Target sequence: MGQIVFDTATTLNGWIADENNSLAWLFAVDQGGLPESGLVPTEATVMVEGSTTYQWVIETESILDHPEKWQQFYGDKPTFVFTTRELPVPAGADVRFVSGSVLDVLPTIEEAAGAGDIWVVGGGDLAGQFLDAGALDEIRLSVAPVALAGGAPLLPRCIGADRLRLVSAAAHGQFARLVYTVTSPE

Starting binder sequence: GKKLSKKEKEEGRAAAEFLQLIFFPALALGIEAQEFLEKNKGKDVDLDEVEKYYLKMLKDLKDSAEKHFDSDAMDKFFDRREKDLKELFKKYKQ

This is the structural model for those sequences.
């Protein structure tokens, strides 16, 4: 059975974007040579995201006019978008609109994933909803050697050490690659 | 710093999530290209066409990133990815 994973880059002190909604800090990280495997969530067969991210991407990339771009960003993976709205679907894209609680939707997402992993792209609030529901299995972080004074938070939730177990920590270029398993509240 | 509205904060989070969908795939192209080249070592494959394919994918990702964001760091990042891809294909064409 695959894992439900929140996999993202972050600053050292827990931001995913600066106060100007910029990722310049991420692109500035020195990679050395060819990247090591393990920085990319290649095992995911399904993607999950919120409607704000979906709408922002289709509008700003003009994907409805250039549907081949969908494949570039999301591949052939079924992509679940949490929304109650009727939103346009790019030609050839496997977009599946879902609504309600994470627990209500989870069986449908798991069926699509089969034995593969489910990548919760984000945001951090959607990942937090999976966490709240006991449906998040792993948090995978690529921690950049950058600290910011503020910005968009990585995971706006309180979660204690009794729910997180570090299973992997390694250097990947200048990133600290951390993998935590998440235990269900019991 | 300047205080952002709720809408501006949501759009920034969306942009950050999207740019990770550019950043990490751009990193992965080198890994994917290397895996393709190893799997097909010794086979009759047009390596110039395969290289052109990966360089086009990288260029498309760069063009998308430039729509939303422009900095010297981003330019250097993509230049490095391009250099690494070309060096990789050069190695397998020898």
């Amino acid at each position: 059975m695959g894992q439900i994973v929140f996999d993202t880059a972050t600053t050292l002190n827990g931001w995913i974007a600066d106060e100007n909604n910029s990722l310049a800090w991420l692109f500035a990280v020195d990679q050395g040579g060819l990247p090591e495997s393990g920085l990319v969530p290649t095992e995911a067969t399904v993607m999950v995201e919120g409607s704000t991210t979906y709408q922002w991407v289709i509008e700003t990339e003009s994907i409805l006019d250039h549907p081949e771009k969908w494949q570039q960003f999301y591949g052939d993976k079924p992509t679940f978008v949490f929304t109650t709205r009727e939103l346009p679907v790019p030609a050839g894209a496997d977009v599946r609109f879902v609504s309600g609680s994470v627990l209500d939707v989870l069986p449908t997402i798991e069926e699509a994933a089969g034995a593969g992993d489910i990548w919760v792209v984000g945001g951090g609030d959607l990942a937090g909803q999976f966490l709240d529901a006991g449906a998040l299995d792993e948090i995978r972080l690529s921690v950049a050697p950058v600290a910011l004074a503020g910005g968009a938070p990585l995971l706006p939730r309180c979660i204690g050490a009794d729910r997180l177990r570090l299973v992997s920590a390694a250097a990947h270029g200048q990133f600290a690659r951390l993998v935590y398993t998440v235990t269900s509240p019991e | 710093g300047k205080k952002l509205s709720k809408k501006e904060k949501e759009e920034g989070r969306a942009a950050a999530e999207f740019l990770q969908l550019i950043f990490f795939p751009a990193l992965a192209l080198g890994i994917e290209a290397q895996e393709f080249l190893e799997k097909n070592k010794g086979k009759d494959v047009d390596l110039d066409e395969v290289e052109k394919y990966y360089l086009k994918m990288l260029k498309d990702l760069k063009d998308s990133a430039e729509k939303h964001f422009d900095s010297d760091a981003m330019d250097k990042f993509f230049d490095r990815r391009e250099k690494d891809l070309k060096e990789l294909f050069k190695k397998y064409k020898q």

The target is a bacterial bifunctional deaminase-reductase C-terminal domain-containing protein from Actinomycetota, and the binder is a 94-residue minibinder with three helices. The first helix lies across a site that includes target Thr8, Leu23, Trp56 and Trp119. The second meets target Glu61 and Phe73, while the following loop and third helix run along the target from Ser22 to Leu34. All structures and effects on binding here are computed predictions, not laboratory measurements. Each candidate is made from the best design so far and compared with it.

Tell me plainly whether G12T helps or harms binding. Neither, really, according to the prediction. Binder Gly12, in the first helix, only grazes target Ala17 and Asn21. Threonine adds a side chain that rests against Asn21, but this small contact brings no evident benefit, and the starting design stays in place.

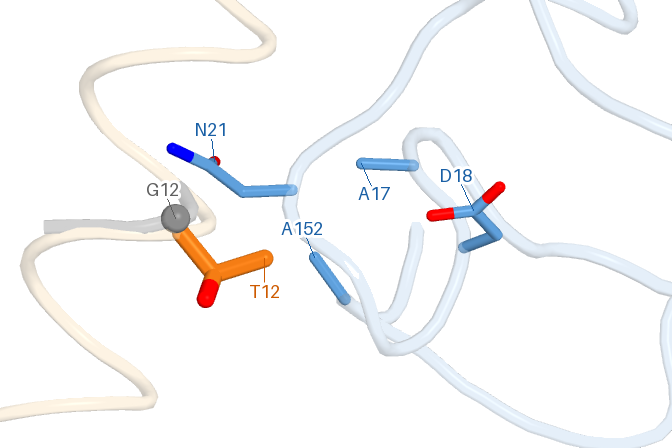
G12T beside target Ala17, Asp18, Asn21 and Ala152, with the old residue gray, the new side chain orange and the target's residues blue. Dashes in these pictures mark polar contacts in a single prediction; a bond that most other predictions lack is treated as absent in the text.

I'd welcome your opinion on whether F18L pushes affinity up or down. Neither direction, it seems, in the model. Phe18, in the binder's first helix, lies against target Trp56, Val57, Glu61 and Phe73, whereas leucine holds no consistent contact. The contacts do not explain why losing so much packing is tolerated. Phenylalanine stays.

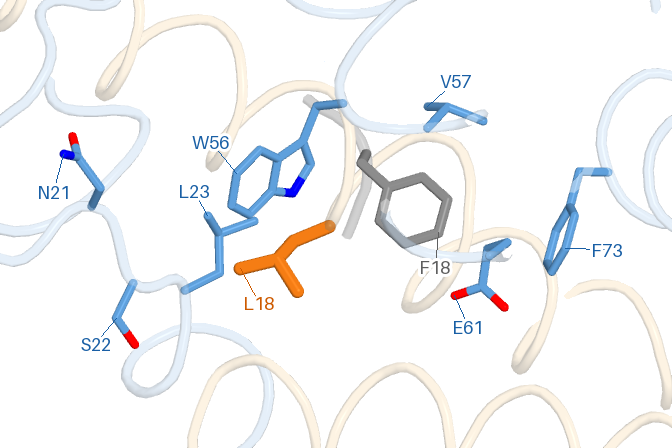
F18L with nearby target residues, including Trp56, Val57, Glu61 and Phe73.

Explain whether the F69V candidate gains or loses affinity. Neither; predicted affinity is conserved. From the loop between the binder's second and third helices, Phe69 covers target Ser22, Leu23, Ala24 and Phe27. Valine reaches only Ala24, which suggests that the ring's broader coverage is worth little. The substitution is not kept.

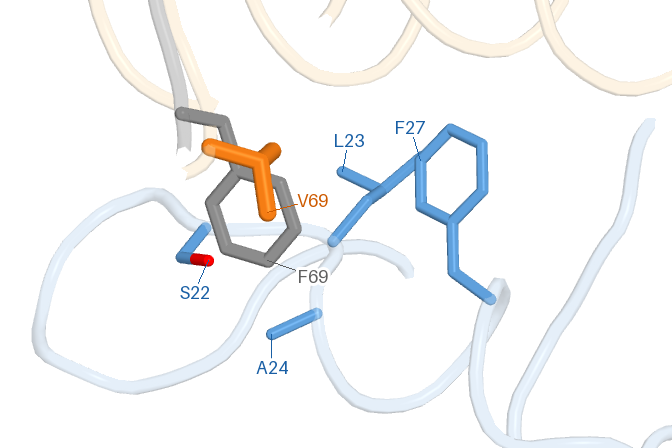
F69V beside target Ser22, Leu23, Ala24 and Phe27.

Does F77I sacrifice binding strength? Yes, a great deal of predicted strength is sacrificed. Binder Phe77, in the third helix, sits against target Phe27. With isoleucine the binder cannot be placed on the target with confidence, so its new contacts are unknown. A branched aliphatic side chain may be a poor replacement for one aromatic ring meeting another, and Phe77 is retained.

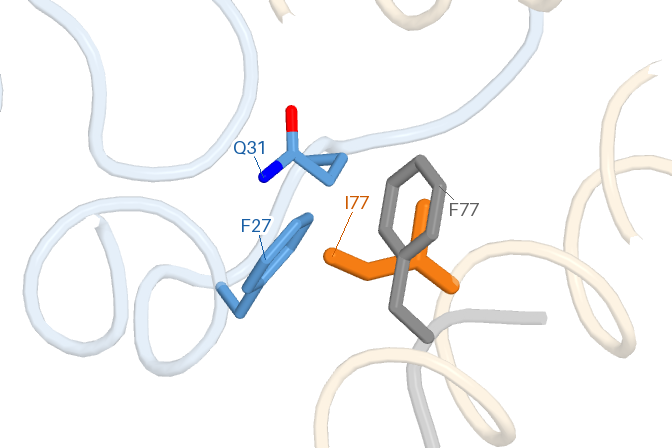
F77I with target Phe27 and Gln31.

Does A28E undermine what the best design so far does well? No, it is predicted to keep pace. Binder Ala28, in the first helix, touches target Val40. Glutamate instead meets target Ser37 and hydrogen-bonds to the backbone of target Leu39, while binder Arg80 loses its hydrogen bond to the backbone of target Gly32. The gains and losses may cancel, and alanine stays.

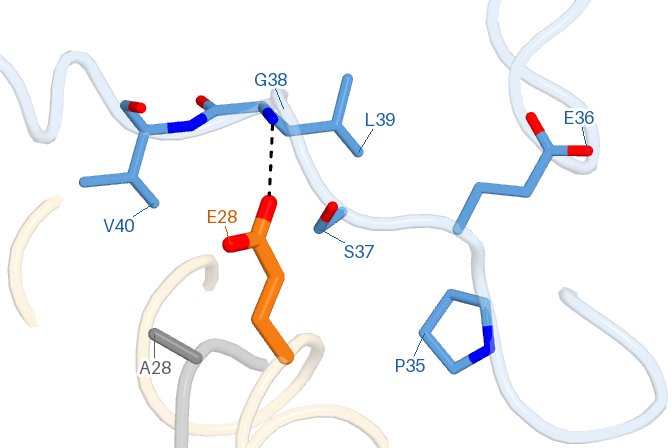
A28E along the target stretch from Pro35 to Val40.

Tell me plainly whether G12S helps or harms binding. It does neither in the model. Serine leans on target Asn21, where the binder's glycine made only a glancing approach. As with threonine, a small polar side chain seems to fit without adding much, and it is not carried forward.

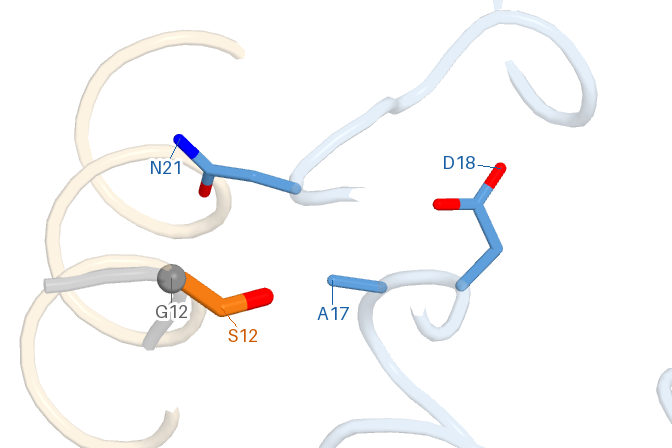
G12S near target Ala17, Asp18 and Asn21.

In your opinion, does F69E push affinity up or down? Up, by prediction, and this candidate becomes the best design so far. Where phenylalanine offered only packing, the glutamate in the binder's loop hydrogen-bonds to target Ser22 and to the backbone of target Leu23 and Ala24, while still touching target Phe27. Elsewhere, binder Arg13 gains contacts with target Ile16 and Pro153, and binder Leu19 reaches target Phe27.

Target Ala24 begins a helix, where exposed backbone NH groups generally welcome a carboxylate. Since valine made no difference, the benefit probably comes from this polar match more than from removing the ring.

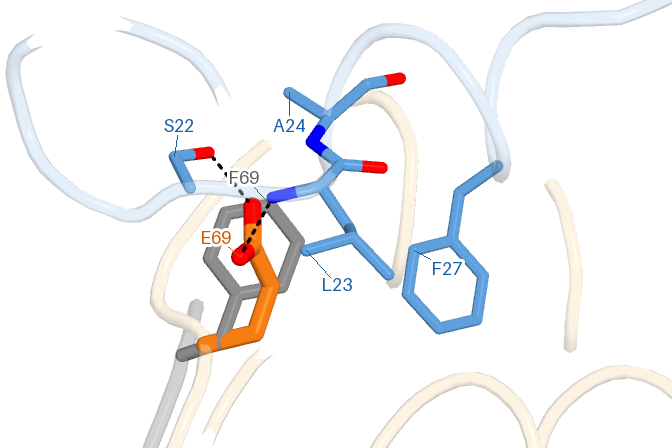
F69E with target Ser22, Leu23, Ala24 and Phe27.

Explain whether R81Q+D84L gains or loses affinity compared with the best design so far. It gains predicted affinity, and both substitutions are carried forward. Both lie in the binder's third helix. Arg81 rested on target Gln31, while Gln81 has no lasting contact here; Asp84 only brushed target Gly33, while Leu84 settles against target Gly33 and Leu34.

Nearby, binder Arg80 gains hydrogen bonds to the backbone of target Phe27 and Val29, although the first helix loses some packing. Leucine plausibly suits the nonpolar target Leu34 better than a charged aspartate does, but the substitutions arrive together, so neither can take the credit alone.

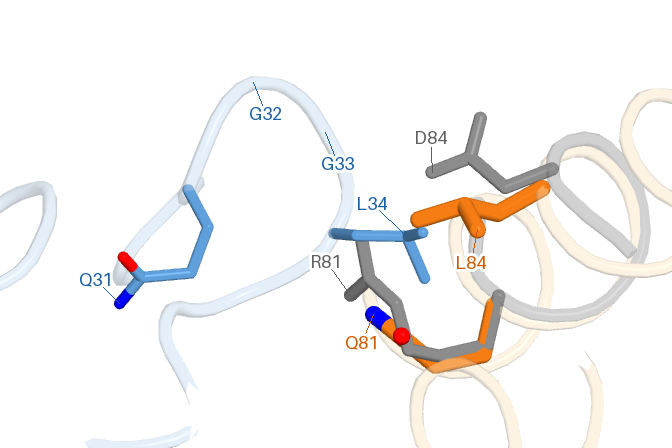
R81Q+D84L beside target Gln31, Gly32, Gly33 and Leu34.

Does F23L sacrifice binding strength? Yes, modelled strength falls sharply. Binder Phe23, in the first helix, fits among target Leu26, Phe27 and Phe175, and leucine keeps only Leu26. Binder Leu19, Phe24 and Ala28 also lose contacts, despite some gains elsewhere. Hydrophobicity alone appears insufficient without the ring's reach across this cluster, so Phe23 stays.

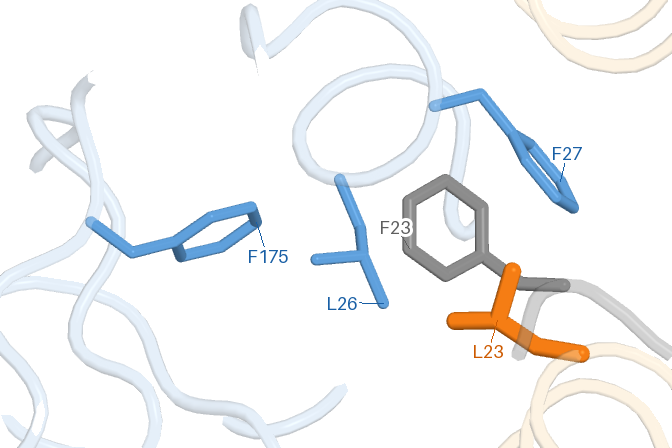
F23L with target Leu26, Phe27 and Phe175.

Does F24Q+L84D undermine what the best design so far does well? Yes, it severely undermines predicted binding and is set aside. In the binder's first helix, Phe24 lay against target Ala9 and Pro41; glutamine instead hydrogen-bonds to the backbone of target Asp7 and touches target Trp119. Returning binder position 84 to aspartate keeps contact with target Leu34 but gives up Gly33. Both substitutions put polar groups against nonpolar surface, a likely cost, but their shares cannot be separated.

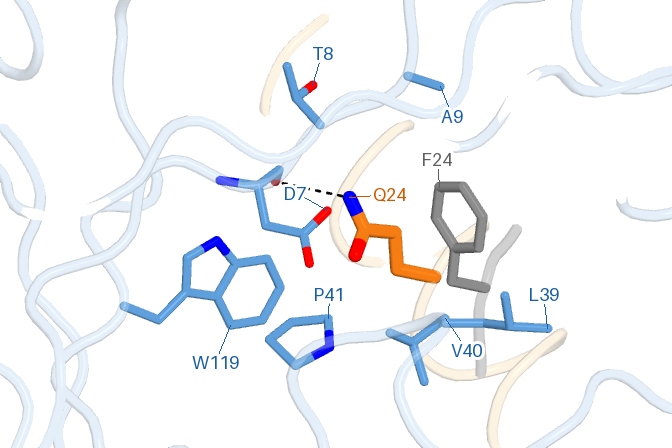
F24Q among target residues including Asp7, Ala9, Pro41 and Trp119.

Tell me plainly whether P25L helps or harms binding. It helps, according to the model, and joins the best design so far. Binder Pro25 had no persistent contact with the target, whereas leucine reaches target Phe73. Binder Gln20 also gains a hydrogen bond to the backbone of target Ile16, amid other packing gains and losses.

Proline lacks the backbone NH that helical hydrogen bonding needs. Leucine may therefore both steady the binder's first helix and supply a nonpolar partner for the target's ring.

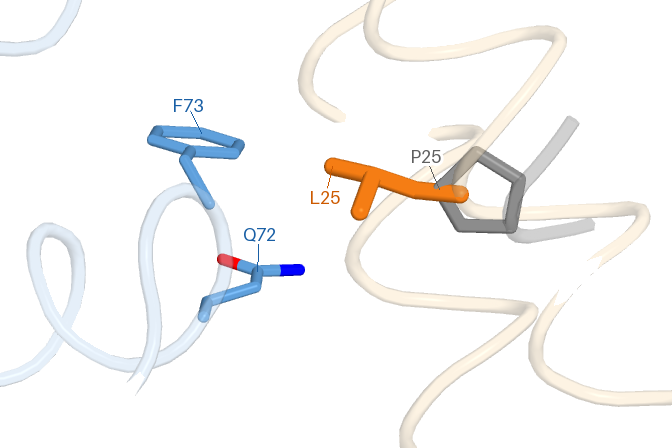
P25L beside target Gln72 and Phe73.

I'd welcome your view on whether L21F moves affinity up or down. Neither direction, the prediction suggests. Binder Leu21, in the first helix, contacts target Tyr74 and Trp119. Phenylalanine keeps these and adds target Met47, Phe73 and Val121, but binder Ala14 loses target Thr53 and binder Phe18 loses target Trp56. The larger ring may simply trade packing in one place for packing in another. Leucine stays.

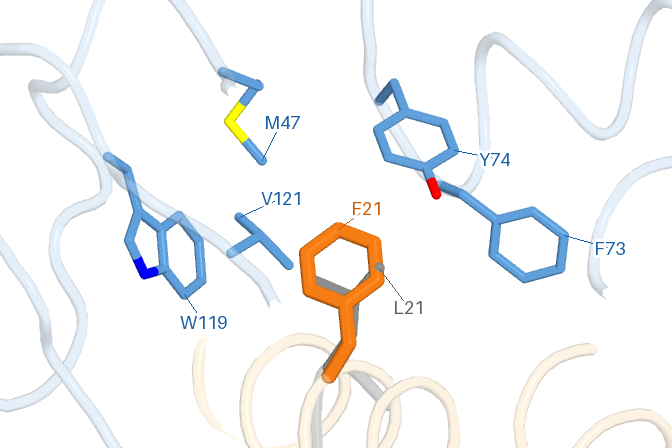
L21F among target Met47, Phe73, Tyr74, Trp119 and Val121.

Explain whether the F24I candidate gains or loses affinity. Neither; computed affinity holds level, and the design is left unchanged. Binder Phe24 now lies against target Asp7, Thr8, Val40 and Trp119, and isoleucine retains Val40 and Trp119. The ring thus seems dispensable when the replacement is hydrophobic. That fits the poor showing of the glutamine candidate, although it also carried L84D.

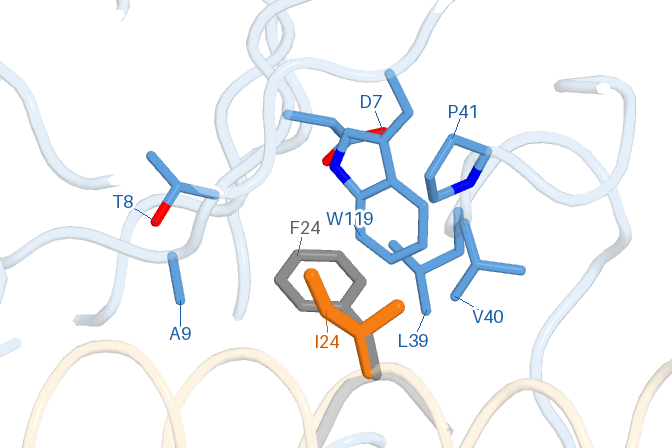
F24I with target residues including Asp7, Thr8, Val40 and Trp119.

Does Q20V sacrifice binding strength? Yes, predicted strength is sacrificed. From the binder's first helix, Gln20 hydrogen-bonds to target Thr8 and the backbone of target Ala9 and Ile16, and it also touches target Leu23. Valine merely rests against Ile16. Its short side chain cannot form hydrogen bonds, which probably accounts for the loss, and glutamine is retained.

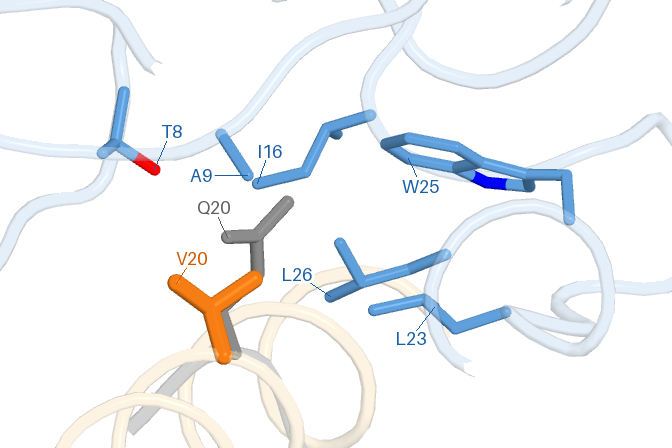
Q20V near target residues including Thr8, Ala9, Ile16 and Leu23.

Does Q20F+K67A undermine the best design so far? Yes, it is expected to weaken binding, and it is not kept. Binder Phe20 presses against target Asp7, Thr8, Ala9 and Leu26 but makes none of glutamine's hydrogen bonds. In the binder's second helix, Lys67 formed a salt bridge with target Glu61 while sitting near the like charge of target Lys69; alanine removes both interactions. Either substitution could be responsible, though the result agrees with Q20V in suggesting that packing does not replace those hydrogen bonds.

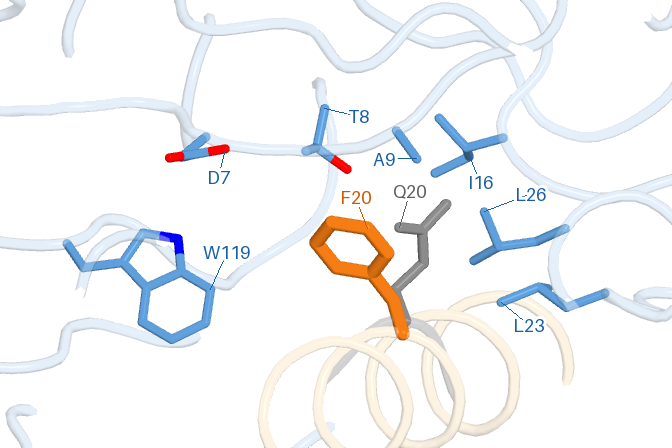
Q20F among target residues including Asp7, Thr8, Ala9 and Leu26.

Tell me plainly whether F23P helps or harms binding. It harms predicted binding greatly, so phenylalanine stays. Proline still touches target Leu26 and Phe27 but misses Phe175, and binder Ala14, Phe18 and Leu19 each lose some packing. Leucine at this position also missed target Phe175, pointing again to the ring's reach. Proline may additionally distort the binder's first helix.

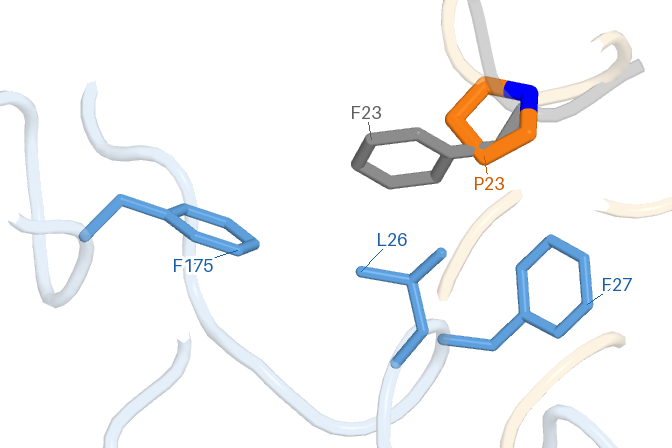
F23P beside target Leu26, Phe27 and Phe175.

Would you say H68V pushes affinity up or down? Neither direction, it seems from the model. Binder His68, in the second helix, lies against target Trp56 and Thr60 and hydrogen-bonds to target Glu61. Valine keeps only Trp56. The hydrogen bond may be expendable because binder Ser64 and Lys67 also engage that glutamate. Histidine remains.

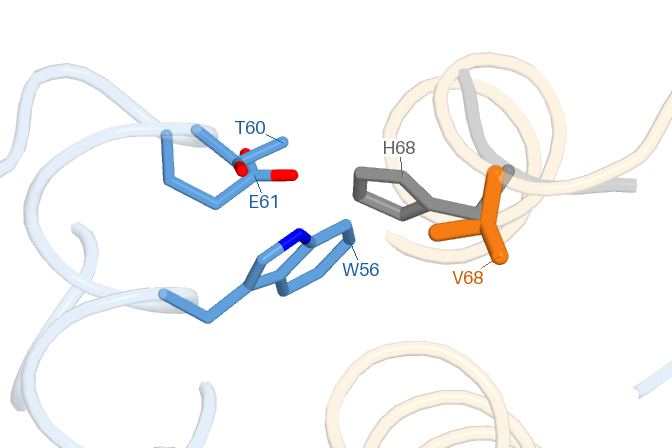
H68V with target Trp56, Thr60 and Glu61.

The best design overall carries P25L+F69E+R81Q+D84L. It is predicted to bind far better than the starting design, and its interface is modelled with confidence.

Its sequence is: GKKLSKKEKEEGRAAAEFLQLIFFLALALGIEAQEFLEKNKGKDVDLDEVEKYYLKMLKDLKDSAEKHEDSDAMDKFFDRQEKLLKELFKKYKQ

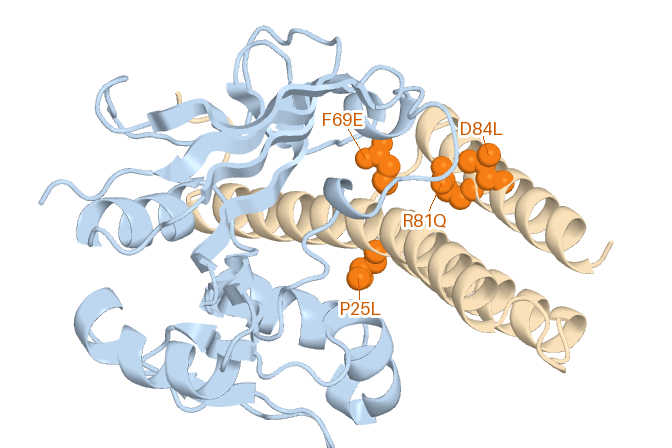
The whole final complex, with the target pale blue, the binder pale orange and the side chains of P25L+F69E+R81Q+D84L as orange spheres.

Against this target, the predictions favor phenylalanine at binder position 23, spanning target Leu26, Phe27 and Phe175, and at position 77, also meeting target Phe27. They favor polar side chains where the target offers its backbone: binder Gln20 beside target Thr8, Ala9 and Ile16, and binder Glu69 beside target Ser22 to Ala24. Leucine is preferred to proline at binder position 25, next to target Phe73. Binder Gln81 and Leu84 are supported only as a pair; in the final model, the glutamine hydrogen-bonds to target Gln31 and the leucine covers target Gly33 and Leu34.

Binder positions 12, 18, 21, 28 and 68 tolerate the alternatives tried, and position 24 accepts another hydrophobic side chain, so extra contacts alone are a poor guide to predicted affinity. The predictions argue against replacing the rings at binder positions 23 and 77 with smaller aliphatic groups, trading the hydrogen bonds at 20 for packing, making 24 and 84 polar together, or placing proline in the middle of the first helix.